User: Target, methyltransferase type 11 from Hyphomicrobiales: MSLKARWHKACAETIGSKLFWRIAVDHLSIERELVPLIERHAKGRILDAGAGRLAWRELLARRSSHYLATDYVPAHPDLAFTADLQGGIPLRDASVDTIFCCSVIEHTPEPWRVLPEFRRILAPGGRVILSVPFLYYLHDAPHDYFRFTRHGIERLAEAADLDIVEINVSGGMAHAFGQAFSLVWAGLFWTRKAPWLVTLPAAAVFSMCRMLDRLDRSGLFAQTVNAVLTPKAPGTARPAMPPATAAERPA
Starting binder, a nanobody, with both chains numbered sequentially as shown: DVQLVESGGGLVQAGGSLRVSCAASGRTDSINAVGWFRQAPGKEREFVAAIIYGFDGTYYADSVKGRFTISRDSAKNTVYLQMNSLKPEDTAVYYCAAYLSTILTGLQPPSSYDYWGQGTQVTVSS

Backbone model:
């Protein structure tokens, strides 16, 4: 059994529980950076886009007036509907106040079609909270197509007529090496009978990585890029602004 | 409490069209989605279509997609199901149901819905 197969077995045996997130060592780093973004920006009618098994539902729903979850596949009975985020989301223009999309667009063959569709359904002043992989191991093969730098996200946002409100990264150099080690360790030693053989070393590795990566501000080894996007407004421009945003989004 | 009354059912030939209506009364402000279901004799109640109020979203079962259209008139508190290109297998009692949760999940299971209408018969002759 390959390391990949052993890892998938460990994940499958823990999926849907808090234990899954302890063997998925990278999750705590992502949560530390993404939770504050949710707390600052998520409100109103919230779409959990690519929700999968609804890992973020509790936090998002607490901040919502209405919560709706979708994915390309029927991964969970509590999904409202299935949709291809690359086009044809069955929601009206300007009907969503917050779109949350975490670890999704790297699995789409044409991610440049996703943000324009988000722009279409997003209300004026609305926000997209987006998280994408940069230095991240291969997952969900063969449907794992992209890794994104912050500059790639900036280009996608510009092409979709979206401004970046804020952008940060999760993880760092120590975390990149620590994640690789923890994945191999889990693949070698995971068992339902003694989950602590994996969860305790993973917690120790995370603690060490968090400490060491406090000193790494480079972004060179970030695991994910996290961004908050909003529709470009014509602004209160001092010259009369042309409708450049409409002309700049022909596709 | 919410009351739902379906109307517009009847007999129609295959290939024909029919529009059924679901009129809501009572505390209609609490409705966040309306679903249409159908039940053929000897079968379980199955999902047909739903309309989501806050997002103005629509969702259809695969068996009716492209043939049926769900819509609403908020001024009349009425949801419509326009059924085109009807087939004999569409013969059933059609029910509307109101969904009151702001957590808009699980729109296909009948058990997720809080209030139900009495149903209207749709019969498609071959």
């Amino acid at each position: 059994m390959s390391l990949k197969a052993r890892w998938h077995k460990a994940c499958a045996e823990t999926i849907g529980s808090k234990l899954f997130w302890r063997i998925a060592v990278d999750h705590l780093s992502i949560e530390r950076e993404l939770v504050p973004l949710i707390e600052r920006h998520a409100k109103g009618r919230i779409l959990d886009a690519g929700a999968g098994r609804l890992a973020w539902r509790e936090l998002l729903a607490r901040r919502s007036s209405h919560y709706l979850a979708t994915d390309y596949v029927p991964a969970h009975p509590d999904l409202a509907f299935t949709a291809d985020l690359q086009g044809g989301i069955p929601l009206r223009d300007a009907s969503v106040d917050t779109i949350f999309c975490c670890s999704v667009i790297e699995h789409t063959p044409e991610p440049w079609r996703v943000l324009p569709e988000f722009r279409r359904i997003l209300a004026p002043g609305g926000r997209v909270i987006l998280s994408v992989p940069f230095l991240y191991y291969l997952h969900d093969a063969p449907h794992d197509y992209f890794r994104f730098t912050r500059h790639g996200i900036e280009r996608l946002a510009e092409a979709a007529d979206l401004d970046i409100v804020e952008i940060n990264v999760s993880g760092g150099m120590a975390h990149a090496f620590g994640q690789a080690f923890s994945l191999v360790w889990a693949g070698l030693f995971w068992t339902r009978k003694a989950p602590w053989l994996v969860t305790l070393p993973a917690a120790a590795v995370f603690s060490m990585c968090r400490m060491l990566d406090r000193l790494d501000r480079s972004g060179l080894f970030a695991q994910t890029v996290n961004a908050v996007l909003t529709p470009k407004a014509p602004g209160t421009a001092r010259p009369a602004m042309p409708p450049a945003t409409a002309a700049e989004r022909p596709a | 409490d919410v009351q739902l009354v379906e109307s517009g059912g009847g007999l129609v030939q295959a290939g024909g069209s029919l529009r059924v209506s679901c009129a809501a009364s009572g505390r209609t402000d609490s409705i966040n989605a309306v679903g249409w279901f159908r039940q053929a004799p000897g079968k379980e109640r199955e999902f047909v279509a739903a309309i989501i109020y806050g997002f103005d979203g629509t969702y259809y079962a695969d068996s009716v997609k492209g043939r049926f259209t769900i819509s609403r008139d908020s001024a009349k508190n009425t949801v419509y199901l326009q059924m085109n290109s009807l087939k004999p297998e569409d013969t059933a009692v059609y029910y509307c149901a109101a969904y009151l949760s702001t957590i808009l999940t699980g729109l296909q299971p009948p058990s997720s819905y809080d209030y139900w209408g009495q149903g209207t018969q749709v019969t498609v002759s071959s």
Every structure and every binding outcome discussed here is computed, not measured: these are likely predictions from a structural model, and no experiment has verified them. I'll call the best design so far the template. In the first round, what happens to binding with T to A at position 102, in CDR3?

Reply: It likely goes down. T102 packs on the target's H66 and pairs backbone to backbone with the target's Y67, and A102 is modelled doing both as well. The contacts therefore don't explain the drop. One possible reason is that alanine lacks threonine's polar hydroxyl. The template stays as it was.

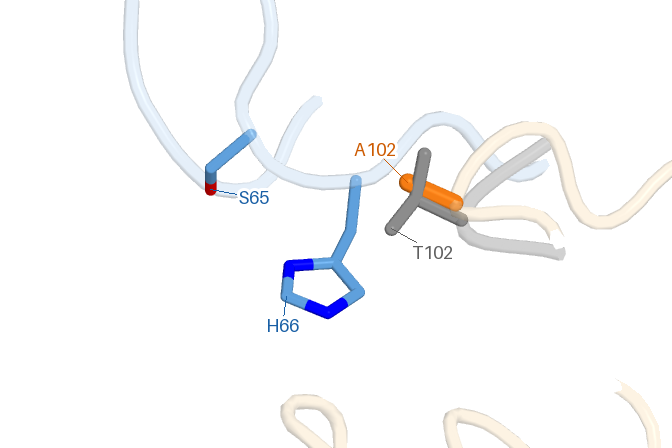
T102A in close-up, with the old side chain in gray, the new one in orange and target residues S65 and H66 in blue. Dashes in these pictures mark polar contacts in a single prediction; the description keeps to bonds found in a majority of the models.

User: Quick q: does F to N at position 55, in CDR2, make the binder bind the target better?

Reply: No, it is predicted to bind much worse. F55 sits among the target's R45, I46, H66, L68, L91 and V96, and its backbone hydrogen-bonds to S95. With N55, the model can't settle on a trustworthy placement, so there are no new contacts to read. A likely reason is that asparagine is small and polar where the template has a large, greasy ring. F55 stays.

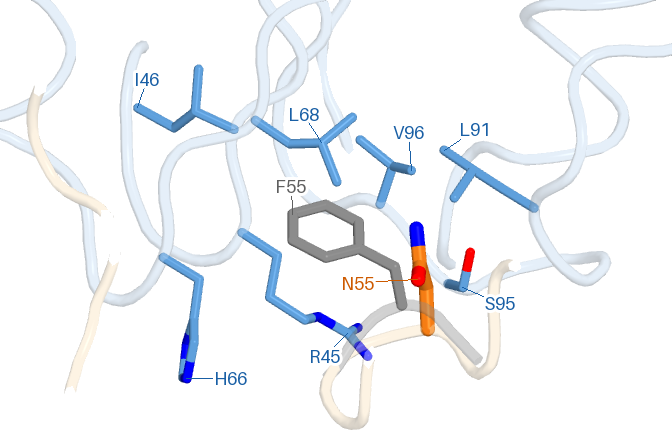
F55N laid onto the earlier design's pose, with target residues R45, I46, H66, L68, L91, S95 and V96.

User: Next, a pair: G to H at position 54 in CDR2, and T to S at position 102. Would this variant bind better or worse than the template?

Reply: Better, by prediction. The backbone of residue 54 keeps its hydrogen bond to the target's R45, and H54 adds both packing and a hydrogen bond to the target's H66. S102 repeats the contacts of T102, while the binder's L104 loses its packing on H66. The new contacts all come from H54, perhaps because glycine has no side chain to offer, but the two substitutions were made together, so the gain can't be assigned to either. Both carry forward into a new template.

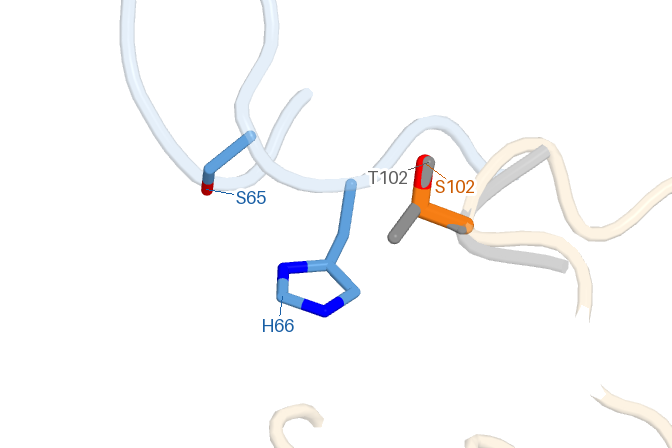
T102S in close-up, with target residues S65 and H66.

User: Should I prioritize D to S at position 56, also in CDR2, when choosing which binders to make?

Reply: No, deprioritize it; predicted binding falls. D56 packs on the target's R92 and forms a salt bridge with it. S56 still packs there, but the salt bridge is gone. The likely reason is simple: serine has no negative charge to offer a positively charged arginine. D56 stays in the template.

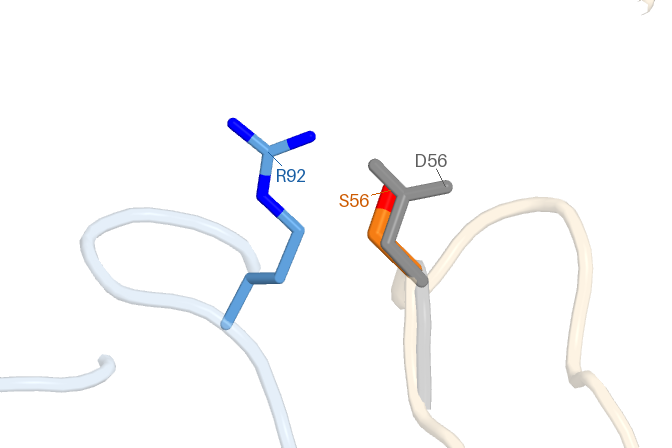
D56S in close-up, with target residue R92.

User: What happens to binding with L to Y at position 104, in CDR3?

Reply: It likely goes up. L104 packs on the target's L68 and pairs through its backbone with Y67. Y104 keeps both contacts and also packs on H66, perhaps because its side chain is larger. The neighbors shift too: L107 gains a backbone pairing with the target's A80, while I103 and T105 lose their packing on Y67 and G106 loses its backbone pairing with D78. Y104 joins the template.

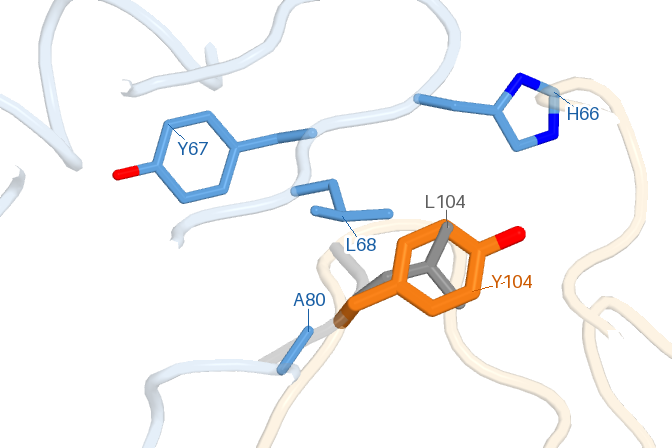
L104Y in close-up, with target residues H66, Y67, L68 and A80.

User: Quick q: do S to R at position 102 and L to H at position 107, both in CDR3, make the binder bind the target better together?

Reply: No, the pair is predicted to bind worse, even though it gains contacts. R102 keeps the contacts of S102 and adds hydrogen bonds to the target's S64 and to the backbone of A61. H107 still packs on A80, but a side-chain hydrogen bond to that residue's backbone replaces the backbone-to-backbone pairing made by L107. Elsewhere, Y59 loses a hydrogen bond to T82. The contacts don't settle why the pair does worse, or which substitution is responsible. Neither is kept.

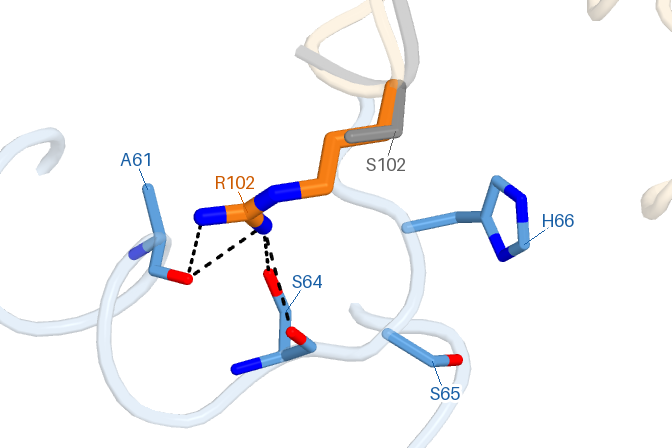
S102R in close-up, with target residues A61, S64, S65 and H66.

User: Now F to Y at position 55 with D to E at position 56. Would that bind better or worse than the template?

Reply: Much worse, the model predicts. In the template, F55 fills the same greasy site as before and its backbone also pairs with R92, while D56 packs on R92. Neither Y55 nor E56 gets a reliable placement. Tyrosine keeps the ring but brings a polar hydroxyl into a largely nonpolar site, which may be part of the problem. Glutamate keeps the charge but is longer. The two effects can't be separated, and the template is unchanged.

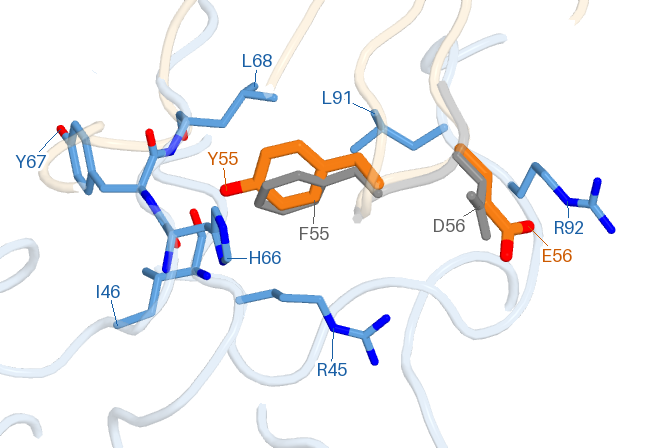
F55Y and D56E laid onto the earlier design's pose, with target residues R45, I46, H66, Y67, L68, L91 and R92.

User: Should I prioritize I to F at position 103, in CDR3?

Reply: No, deprioritize it; predicted binding falls sharply. I103 packs on the target's A61, and F103 does the same. The only contact lost is elsewhere, the hydrogen bond from Y59 to T82, which seems too little to explain so large a drop. The bulk of phenylalanine may suit this spot poorly, but the contacts don't show that directly. I103 stays.

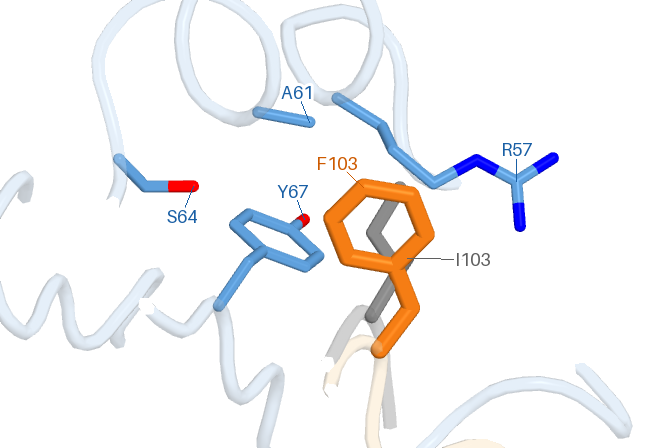
I103F in close-up, with target residues R57, A61, S64 and Y67.

User: D to S at position 56 again, this time in the template carrying Y104. What happens to binding?

Reply: It likely goes down, and by a wide margin, more than the plain drop in the earlier template. D56 is now modelled packing on R92 without the salt bridge seen before, and S56 has no dependable pose at all. Loss of the negative charge beside R92 remains a reasonable explanation, though it doesn't say why the penalty is larger here. D56 stays.

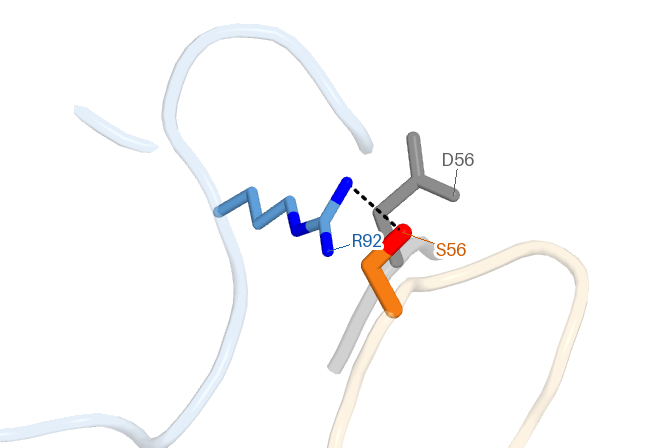
D56S in close-up in the later template, with target residue R92.

User: Quick q: does F to M at position 55 plus D to Y at position 56 make the binder bind better?

Reply: No, it is predicted to bind far worse. F55's broad packing and D56's contact with R92 are both in doubt, since the model gives neither M55 nor Y56 a trustworthy position. Methionine is nonpolar but has no aromatic ring, and tyrosine lacks aspartate's charge. Either change could contribute, and this round can't tell them apart. The template holds.

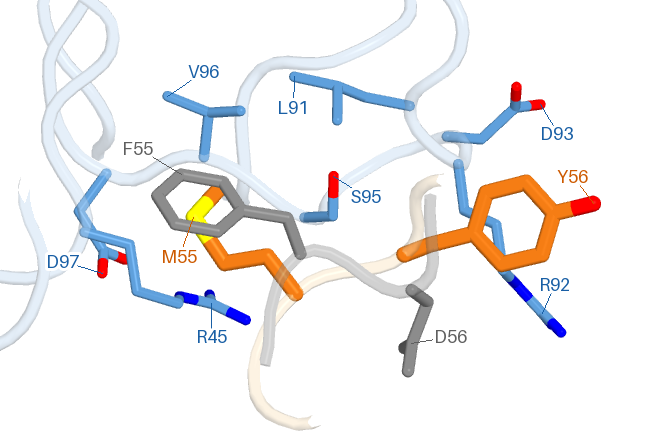
F55M and D56Y laid onto the earlier design's pose, with target residues R45, L91, R92, D93, S95, V96 and D97.

User: Would L to F at position 107 bind better or worse than the template?

Reply: Worse, by prediction. L107 packs on the target's A80 and pairs with it backbone to backbone. F107 keeps the packing but loses the pairing. Two CDR2 contacts go as well: the backbone pairing of T58 with P90 and the hydrogen bond from Y59 to T82. Perhaps the bulkier ring is harder to accommodate. L107 stays.

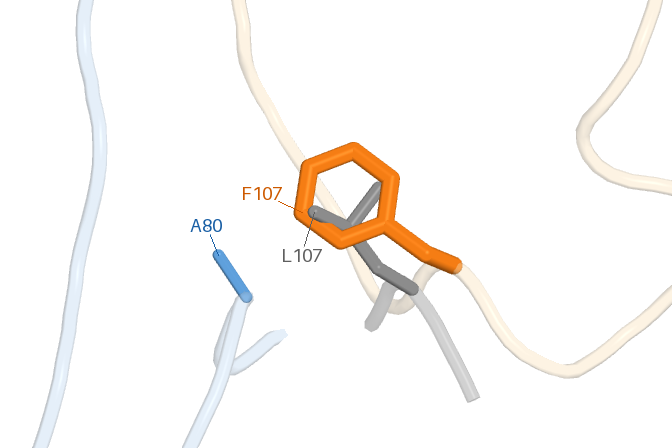
L107F in close-up, with target residue A80.

User: Should I prioritize Y to R at position 59, in CDR2?

Reply: No, deprioritize it; binding is predicted to fall a long way. Y59 packs on the target's F81 and hydrogen-bonds to T82. R59 still packs on F81, and it adds packing on A80 and hydrogen bonds to the backbones of L79 and A80. But the hydrogen bonds from N32 and H54 to H66 disappear, as does the one from F55's backbone to S95, while Y104 gains one to H66. The losses elsewhere may outweigh the local gains. Y59 stays.

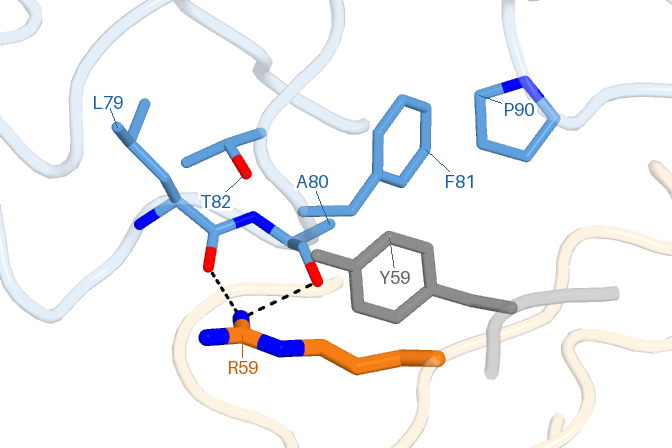
Y59R in close-up, with target residues L79, A80, F81, T82 and P90.

User: What happens to binding with P to R at position 109, in CDR3?

Reply: It likely goes up. P109 has no lasting contact with the target. R109 packs on the target's P77, hydrogen-bonds to its backbone and forms a salt bridge with D78. A positive charge meeting a negative one at a previously idle position is the probable reason. R109 joins the template.

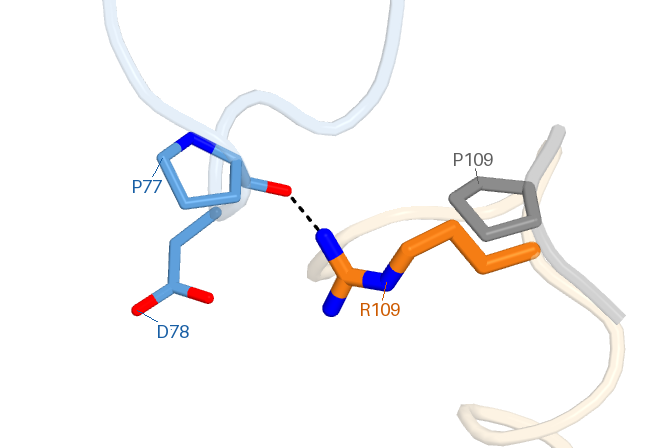
P109R in close-up, with target residues P77 and D78.

User: Quick q: does S to L at position 102 make this template bind better?

Reply: No, the prediction is weaker binding. L102 keeps both the packing on H66 and the backbone pairing with Y67, so the contacts again don't account for the change. As with alanine here, the side chain has no hydroxyl, which may matter. S102 stays.

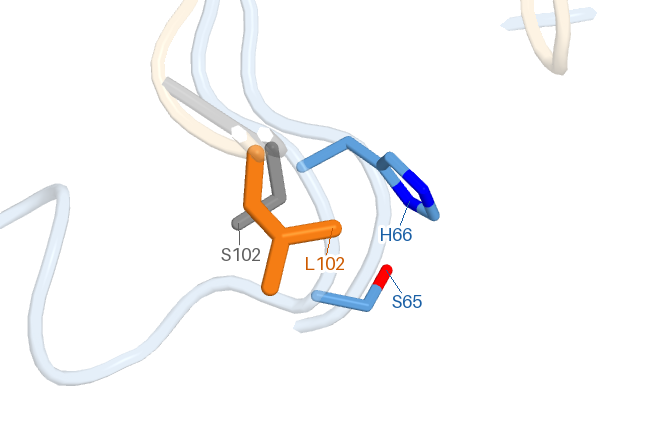
S102L in close-up, with target residues S65 and H66.

User: F to L at position 55 with G to H at position 106, in CDR3: better or worse than the template?

Reply: Much worse, by prediction. L55 keeps its packing on L68 and L91 and its backbone pairing with R92, but loses R45, I46, H66, V96 and the backbone bond to S95. H106 trades G106's backbone pairing with L79 for packing and a hydrogen bond with D78. H54 also loses its backbone bond to R45, while S102 and Y104 each gain a hydrogen bond, to the backbone of S65 and to H66 respectively. Leucine's smaller, non-aromatic side chain plausibly covers less of the site, but H106 may share the blame. Neither is kept.

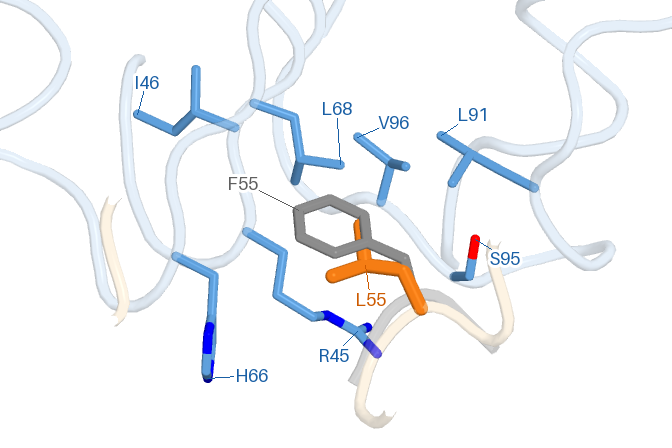
F55L in close-up, with target residues R45, I46, H66, L68, L91, S95 and V96.

User: Should I prioritize Y to S at position 104?

Reply: No particular reason; predicted binding is about unchanged. S104 keeps the backbone pairing with Y67 and the packing on L68, losing only the packing on H66. That contact may therefore add little in this template. With no gain, Y104 stays.

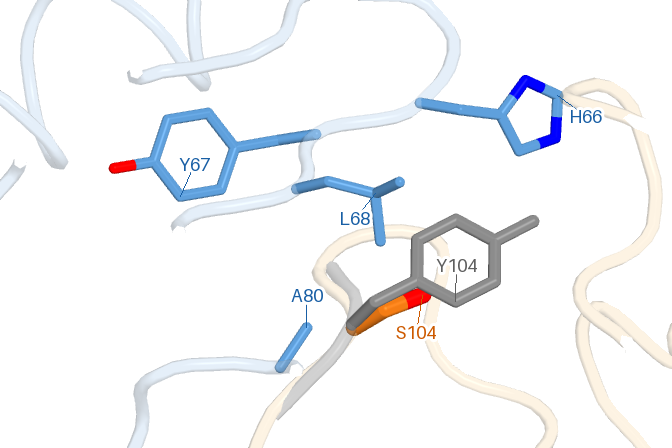
Y104S in close-up, with target residues H66, Y67, L68 and A80.

User: So which design is the overall best?

Reply: The template with H54, S102, Y104 and R109, which is predicted to bind far better than the starting nanobody.
Final design: DVQLVESGGGLVQAGGSLRVSCAASGRTDSINAVGWFRQAPGKEREFVAAIIYHFDGTYYADSVKGRFTISRDSAKNTVYLQMNSLKPEDTAVYYCAAYLSSIYTGLQRPSSYDYWGQGTQVTVSS

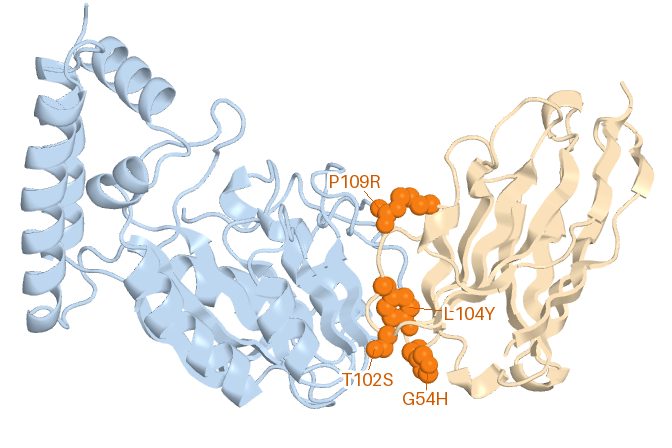
The whole final complex, with the target in pale blue, the binder in pale orange and the side chains that differ from the start as orange spheres.

User: What does this target want from a binder, then?

Reply: Above all, the predictions favor phenylalanine at position 55, set among R45, I46, H66, L68, L91 and V96. Asparagine alone is predicted to be very costly there, and tyrosine, methionine and leucine each fail in company with another change. Next to it, position 56 favors aspartate facing the positive R92. Serine loses in both templates, while glutamate and tyrosine were only tried alongside changes at 55.

Position 59 favors tyrosine against F81 and T82, and arginine looks poor despite its extra local contacts. Histidine at 54 can reach H66, though its benefit was never separated from that of S102. At 102, a small side chain with a hydroxyl looks safest: alanine and leucine do worse, and arginine does worse alongside H107.

Further along CDR3, the predictions favor keeping isoleucine at 103 and leucine at 107, and avoiding phenylalanine at either. Position 104 is more forgiving: tyrosine improves on leucine in one template, yet serine matches it in a later one. Position 109 favors arginine, whose positive charge suits D78. Finally, be wary of counting contacts, since several variants keep or even gain them and are still predicted to bind worse.